# Edits to a minibinder against an mRNA interferase from Bdellovibrionota

Target sequence: MLRGEVWSVALNPTKGSEQEGLRPAVIVSPDSMNKALDTKVVVPLTSKIKKWPSRVNTDFKNSKGQAMCEQIRTVSSKRLVKNLGILSDGEVVEVLSVLHALYGQP

Starting binder sequence: GIERITITIEPDITIIIIESKNIELVNLIYRDGSLEFYVIDENLIIHKLTEKEFLEFLKEVMQ

This is the structural model for those sequences.
Amino acid sequence: MLRGEVWSVALNPTKGSEQEGLRPAVIVSPDSMNKALDTKVVVPLTSKIKKWPSRVNTDFKNSKGQAMCEQIRTVSSKRLVKNLGILSDGEVVEVLSVLHALYGQP
Amino acid sequence: GIERITITIEPDITIIIIESKNIELVNLIYRDGSLEFYVIDENLIIHKLTEKEFLEFLKEVMQ
């Protein structure tokens, strides 16, 4: 389980009636954390495009979508069901840049 | 046929994974007892299923 890998992740969506619980998500936690802890930090992917500064356009497995950086969450590794592939290095860098813009010091 | 069944029990969710050939069937059971059903197809695409669709897939993989 490495940074940049996209997994099918079982999320806990019982808040909100139409939230899908099994979603593709990219691992954004550093590999030192991924090795040391059961916990991973993930950003879910969506096909529902929004023009929000927290969204990063993706083209994963020839399917256009977005990484939803505003929905970053921690999960147990036990919730990672299947490795679906890997985002490009450029997409991973862009996701990390947006996360830095959201949570980093001004 | 079914090649592997994995059951993961977390405090707020139970995850059941049924692996067959190139697909995976996934059942999520939430703490309130509600259910969700999915298939991950041979192209690694996640599809949300109705219970009826999930049972039809399950019948196919049990053959």

All structures and effects on binding described here were computed, not measured.

## Binder strands 3 to 5 and the Asp12 loop

The binder edits Y30F and R31E were together predicted to be helpful and gave the working design. On strand 3, Tyr30 had rested against target Pro13, and Phe30 also reached target Asn12, possibly settling better against this loop without the hydroxyl. Binder loop position 31 had no lasting target contact before or after. Neither edit was tested alone.

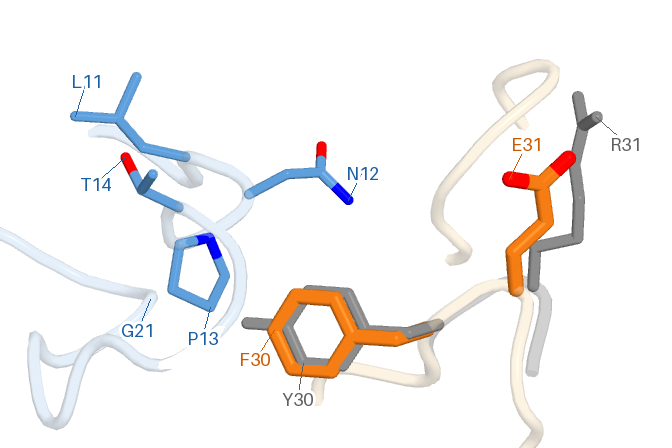
Y30F and R31E with target Asn12 and Pro13, showing old side chains in gray, new ones in orange and target residues in blue. These views use one predicted model apiece and draw its polar contacts as dashes; the text follows the consensus of the predictions, so the two can differ.

Combining D12M with Y38A was predicted to be highly deleterious, and no reliable complex could be modelled. Binder Asp12 had formed a salt bridge with target Arg79. Binder Tyr38, on strand 4, had lain against target Glu20 and Leu22 and hydrogen-bonded to the backbone of Gly21 and Leu22. Losing either the charge or the ring could have been responsible.

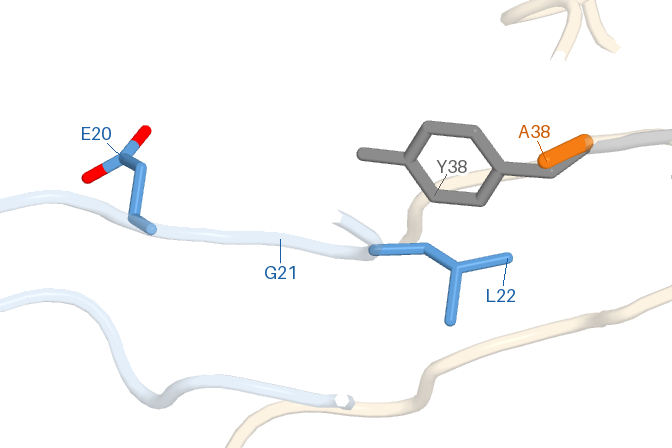
Y38A with target Glu20, Gly21 and Leu22.

Y38R alone was predicted to be very damaging, again leaving the binder's placement uncertain. Arginine is long and can donate hydrogen bonds, but a flexible, charged chain probably could not replace a flat ring against target Leu22.

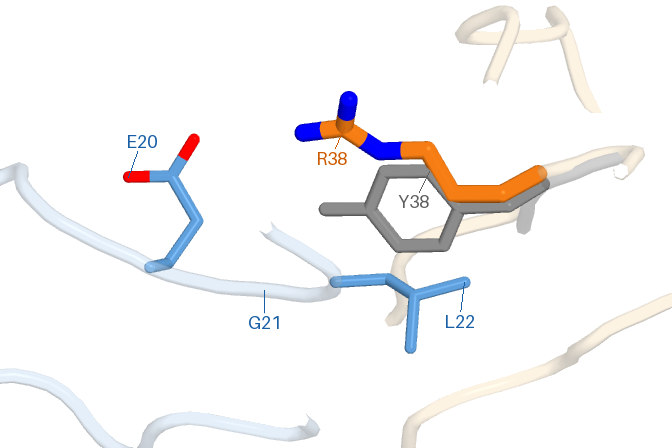
Y38R with target Glu20, Gly21 and Leu22.

A variant with V26Y, L44W and K48Y was expected to hurt severely, and it yielded no dependable binding geometry. Binder Val26 had touched target Leu22, while on strand 5 Leu44 had met target Lys82 and Leu84, and Lys48 had met target Glu20. Introducing so much aromatic bulk may have crowded the interface.

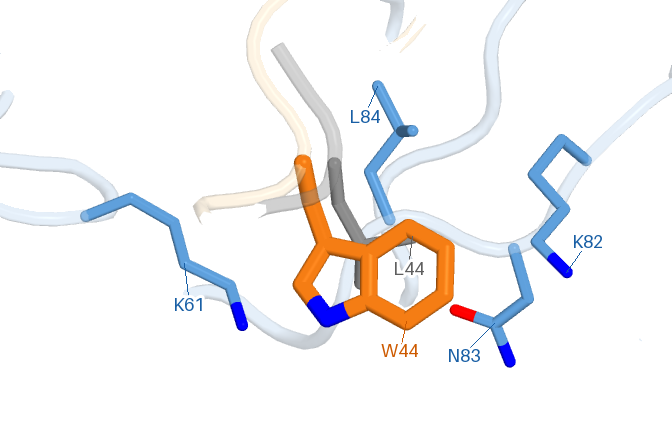
L44W with target Lys61, Lys82, Asn83 and Leu84.

## Binder strands 1 and 3 and the helix

T8V with I9K was predicted to be beneficial, and both edits entered the working design. On strand 1, Val8 lay against target Lys78 as Thr8 had, with a methyl group in place of the hydroxyl. Neither Ile9 nor Lys9 engaged the target steadily. Binder Glu10 gained a salt bridge to target Arg79, but the source of the benefit remained unresolved.

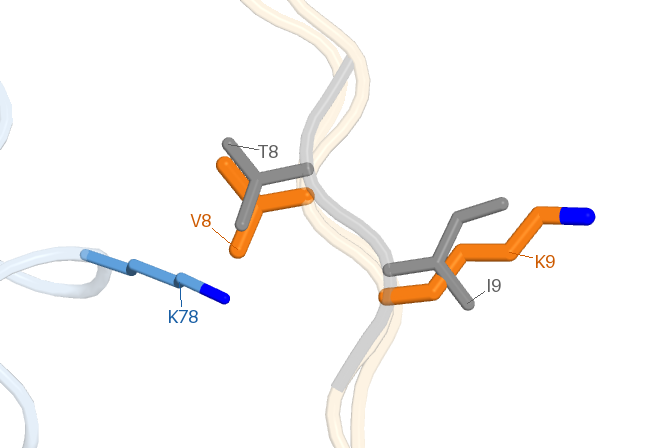
T8V and I9K with target Lys78.

The single edit E24T was expected to help and was carried forward. Binder Glu24, on strand 3, had formed a salt bridge with target Lys82, whereas Thr24 only grazed Val81 and Lys82. Elsewhere, binder Asn43 gained a backbone hydrogen bond to target Lys61. Threonine's preference for strands may have outweighed an exposed ion pair, which often contributes little in water.

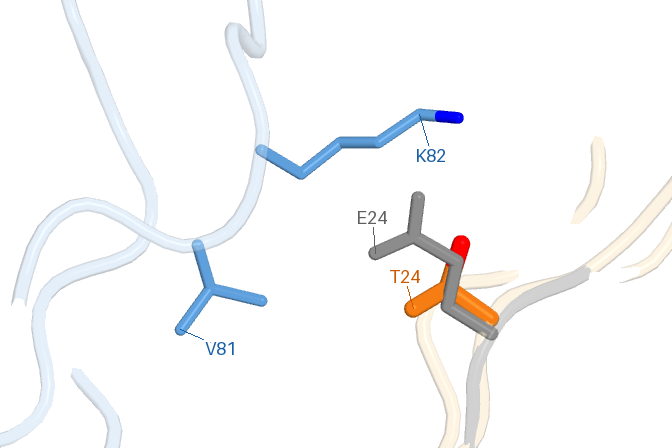
E24T with target Val81 and Lys82.

Together, N27K, K59R and M62E were predicted to be advantageous and joined the working design. Position 27 on strand 3 and positions 59 and 62 in the binder's helix had no persistent target contact before or after, so contacts did not explain the gain.

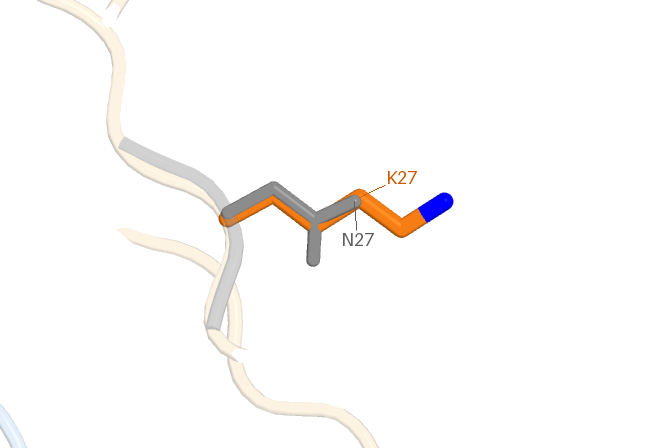
N27K, with no target residue close enough to be drawn.

## Binder strands 1, 2, 4 and 5

The combination of E36K, L44Q and I45E was predicted to be harmful. On binder strand 4, Glu36 had hydrogen-bonded to the backbone of target Gly21, and Lys36 instead paired with target Glu20. Gln44 kept target Leu84 but lost Lys82, and Glu45 lost the faint contact of Ile45 with target Lys61. The new salt bridge apparently did not offset these losses.

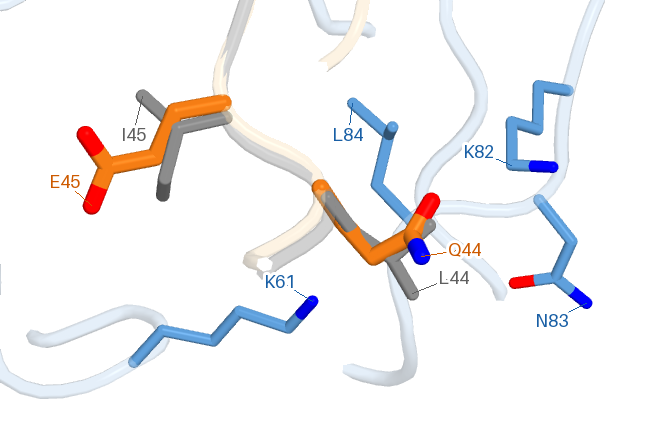
L44Q and I45E with target Lys61, Lys82 and Leu84.

V8N and E10T were jointly predicted to be neutral and were not adopted. Binder Asn8 stayed against target Lys78 and added a hydrogen bond to its backbone. Thr10 also touched Lys78, giving up the salt bridge of Glu10 with target Arg79. Either these changes balanced, or this part of strand 1 was permissive.

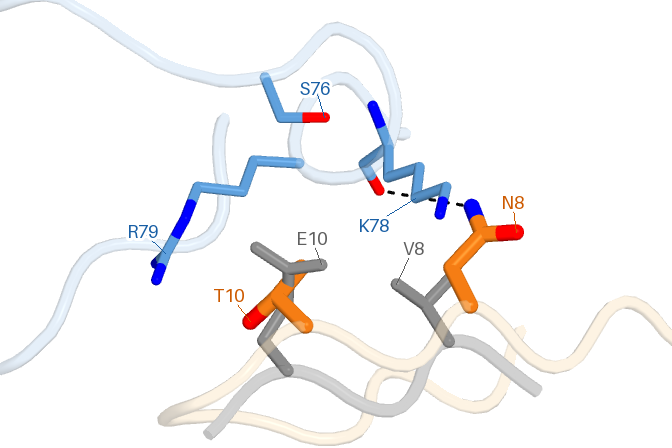
E10T and V8N with target Ser76, Lys78 and Arg79.

A variant carrying I17M, E36S and I46Y was predicted to be strongly deleterious. Binder Met17, on strand 2, preserved the contact with target Val81, but Ser36 lost the hydrogen bond to target Gly21. On strand 5, Ile46 had nestled among target Ser8, Leu22, Arg23, Pro24 and Leu84, whereas Tyr46 reached only Pro24. The ring was plausibly too large for this site.

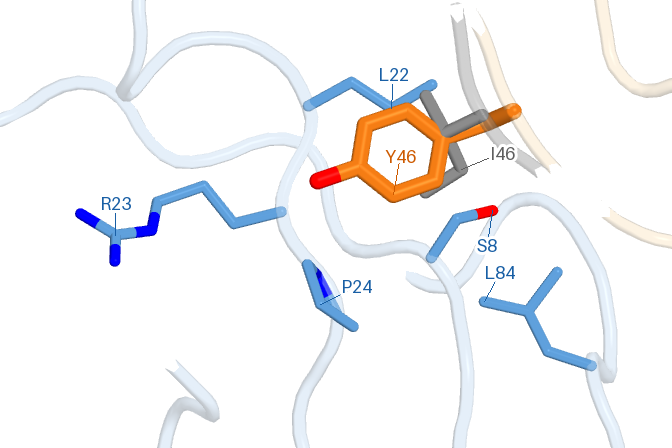
I46Y with target Ser8, Leu22, Arg23, Pro24 and Leu84.

Shortening the binder's isoleucines with I15V, I40V and I46V was expected to hurt. Val15, on strand 2, kept target Ala10 but lost Arg79, while Val40, on strand 4, still met target Lys82. Val46 retained target Leu22 and Leu84 but lost Ser8, Arg23 and Pro24, suggesting that the smaller side chains left the interface underfilled.

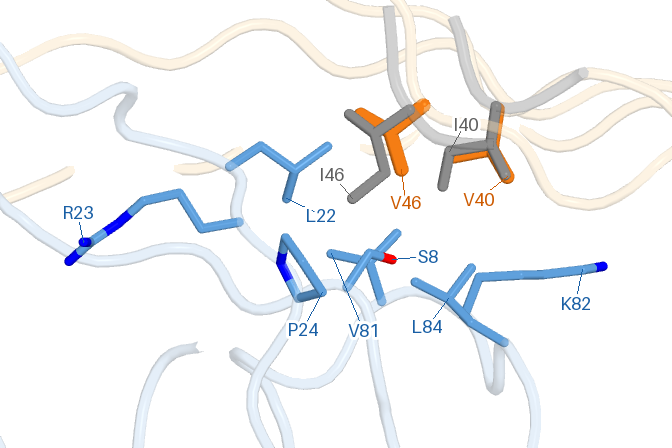
I46V and I40V with target Ser8, Leu22, Arg23, Pro24, Lys82 and Leu84.

Y38F with L44Y was predicted to be tolerated, without gain, and the working design stood. Binder Phe38 lost the hydrogen bond to target Gly21 but lay along Glu20, Gly21 and Leu22. Tyr44 kept target Lys82 and Leu84 and added Lys61, although binder Asn43 lost its bond to Lys61. Set beside the alanine and arginine variants, this suggested that the ring at position 38 mattered more than the hydroxyl.

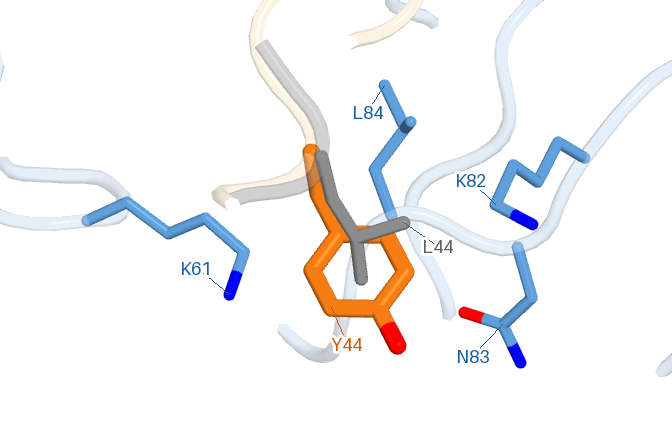
L44Y with target Lys61, Lys82 and Leu84.

Pairing E36F with I46L was predicted to be severely damaging. Binder Phe36 leaned on target Glu20 but could not supply the hydrogen bond to Gly21. Leu46 kept only target Leu22 and Arg23, and binder Asp12 lost contacts with target Asn12. Because leucine and isoleucine are the same size, the poorer fit at position 46 may have reflected where the side chain branches.

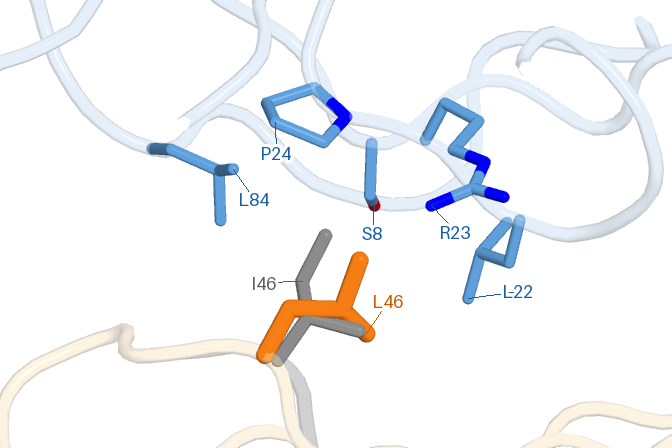
I46L with target Ser8, Leu22, Arg23, Pro24 and Leu84.

## Binder strands 2 to 5

I17V, K27L and E36K were collectively predicted to be deleterious. Binder Val17 still met target Val81, and position 27 stayed clear of the target. Lys36 again traded the Gly21 hydrogen bond for a salt bridge with target Glu20, while binder Tyr38 and Lys48 lost their contacts with Glu20. This recurring pattern suggested that lysine drew Glu20 away from its other partners.

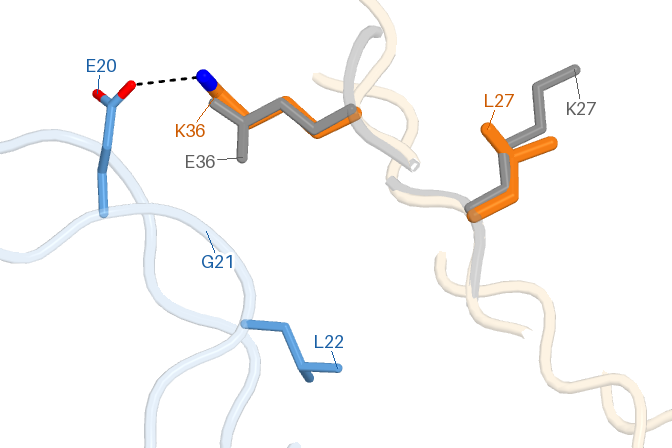
E36K and K27L with target Glu20, Gly21 and Leu22.

L28M with L44R was predicted to be very harmful. On binder strand 3, Met28 extended the contact of Leu28 with target Gly21 to Ala10 and Leu22. Arg44 kept target Lys82 and Leu84 and added a hydrogen bond to the Asn83 backbone. However, binder Asp12 lost contacts with target Asn12, and binder Ile15 with target Arg79. Those losses, or a positive charge beside Lys82, may have outweighed the additions.

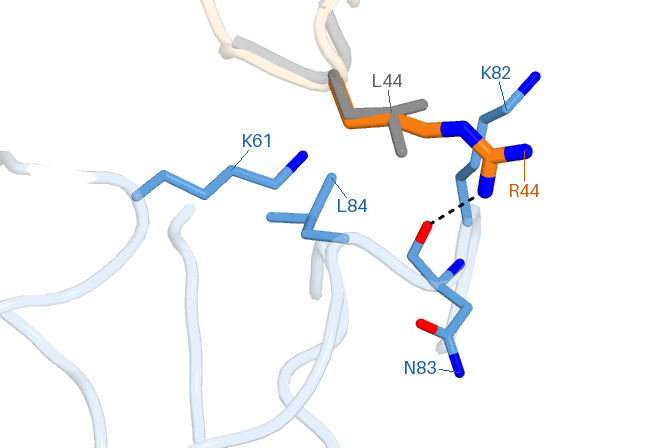
L44R with target Lys61, Lys82, Asn83 and Leu84.

E36D and L44A together were expected to hurt. Binder Asp36 kept the negative charge but only brushed target Gly21, probably being too short to form the hydrogen bond. Ala44 touched target Leu84 but no longer Lys82, and binder Asn43 lost its bond to target Lys61.

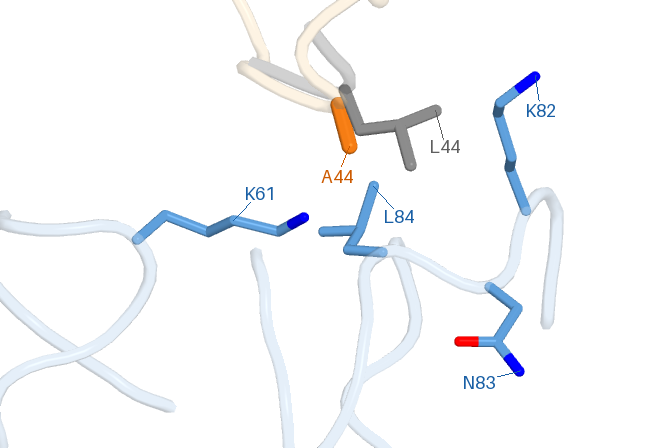
L44A with target Lys61, Lys82 and Leu84.

I15L with I40V was predicted to be harmless but offered no advantage, and it was not kept. Binder Leu15 held target Ala10 and lost Arg79, as Val15 had, and Val40 again met target Lys82. This pointed to I46V as the likelier problem in the variant with three valines, although I15V was never tested alone.

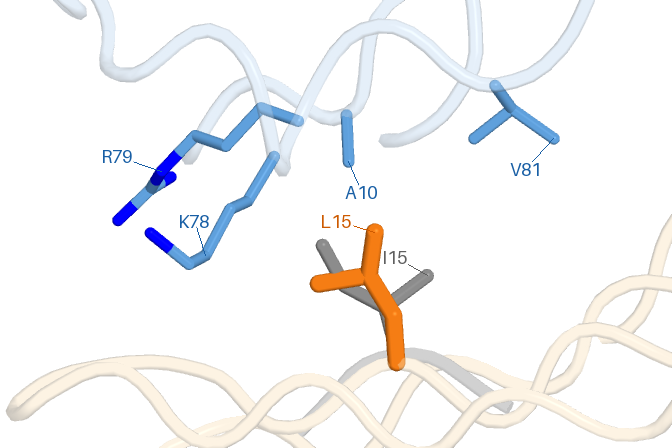
I15L with target Ala10, Arg79 and Val81.

## The overall interface

The best design carried T8V, I9K, E24T, N27K, Y30F, R31E, K59R and M62E. It was predicted to be far better than the starting binder, with a confidently modelled interface.

Final binder sequence: GIERITIVKEPDITIIIIESKNITLVKLIFEDGSLEFYVIDENLIIHKLTEKEFLEFLREVEQ

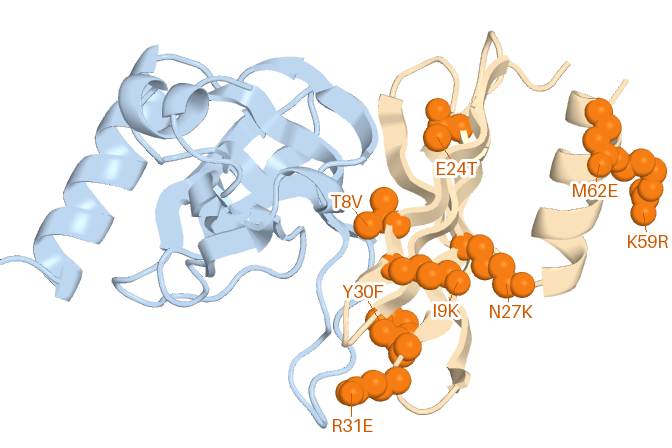
The final complex, with the target in pale blue, the binder in pale orange and side chains that differ from the start as orange spheres.

The predictions favored nonpolar packing around target Leu22 and Leu84, with polar contacts to the neighboring loops. At binder position 38 they favored an aromatic ring, either tyrosine or phenylalanine. They favored isoleucine at 46 for the site around target Pro24, and glutamate at 36 to reach the target Gly21 backbone. Leucine or tyrosine at 44 covered target Lys82 and Leu84. Only position 38 among these was edited alone, so the other preferences were inferred from combined edits.

The favored design also kept binder Asp12 against target Asn12 and Arg79, Phe30 on target Pro13, and aliphatic side chains at 15, 17, 26, 28 and 40. Threonine was preferred to glutamate at 24, while positions 8, 10, 15 and 40 accepted some variation.

The predictions disfavored variants that removed the ring at 38, replaced Glu36 or Ile46, placed alanine, glutamine or arginine at 44, or added several bulky aromatics at once. A new salt bridge or hydrogen bond was no guarantee of better predicted binding when existing contacts were lost.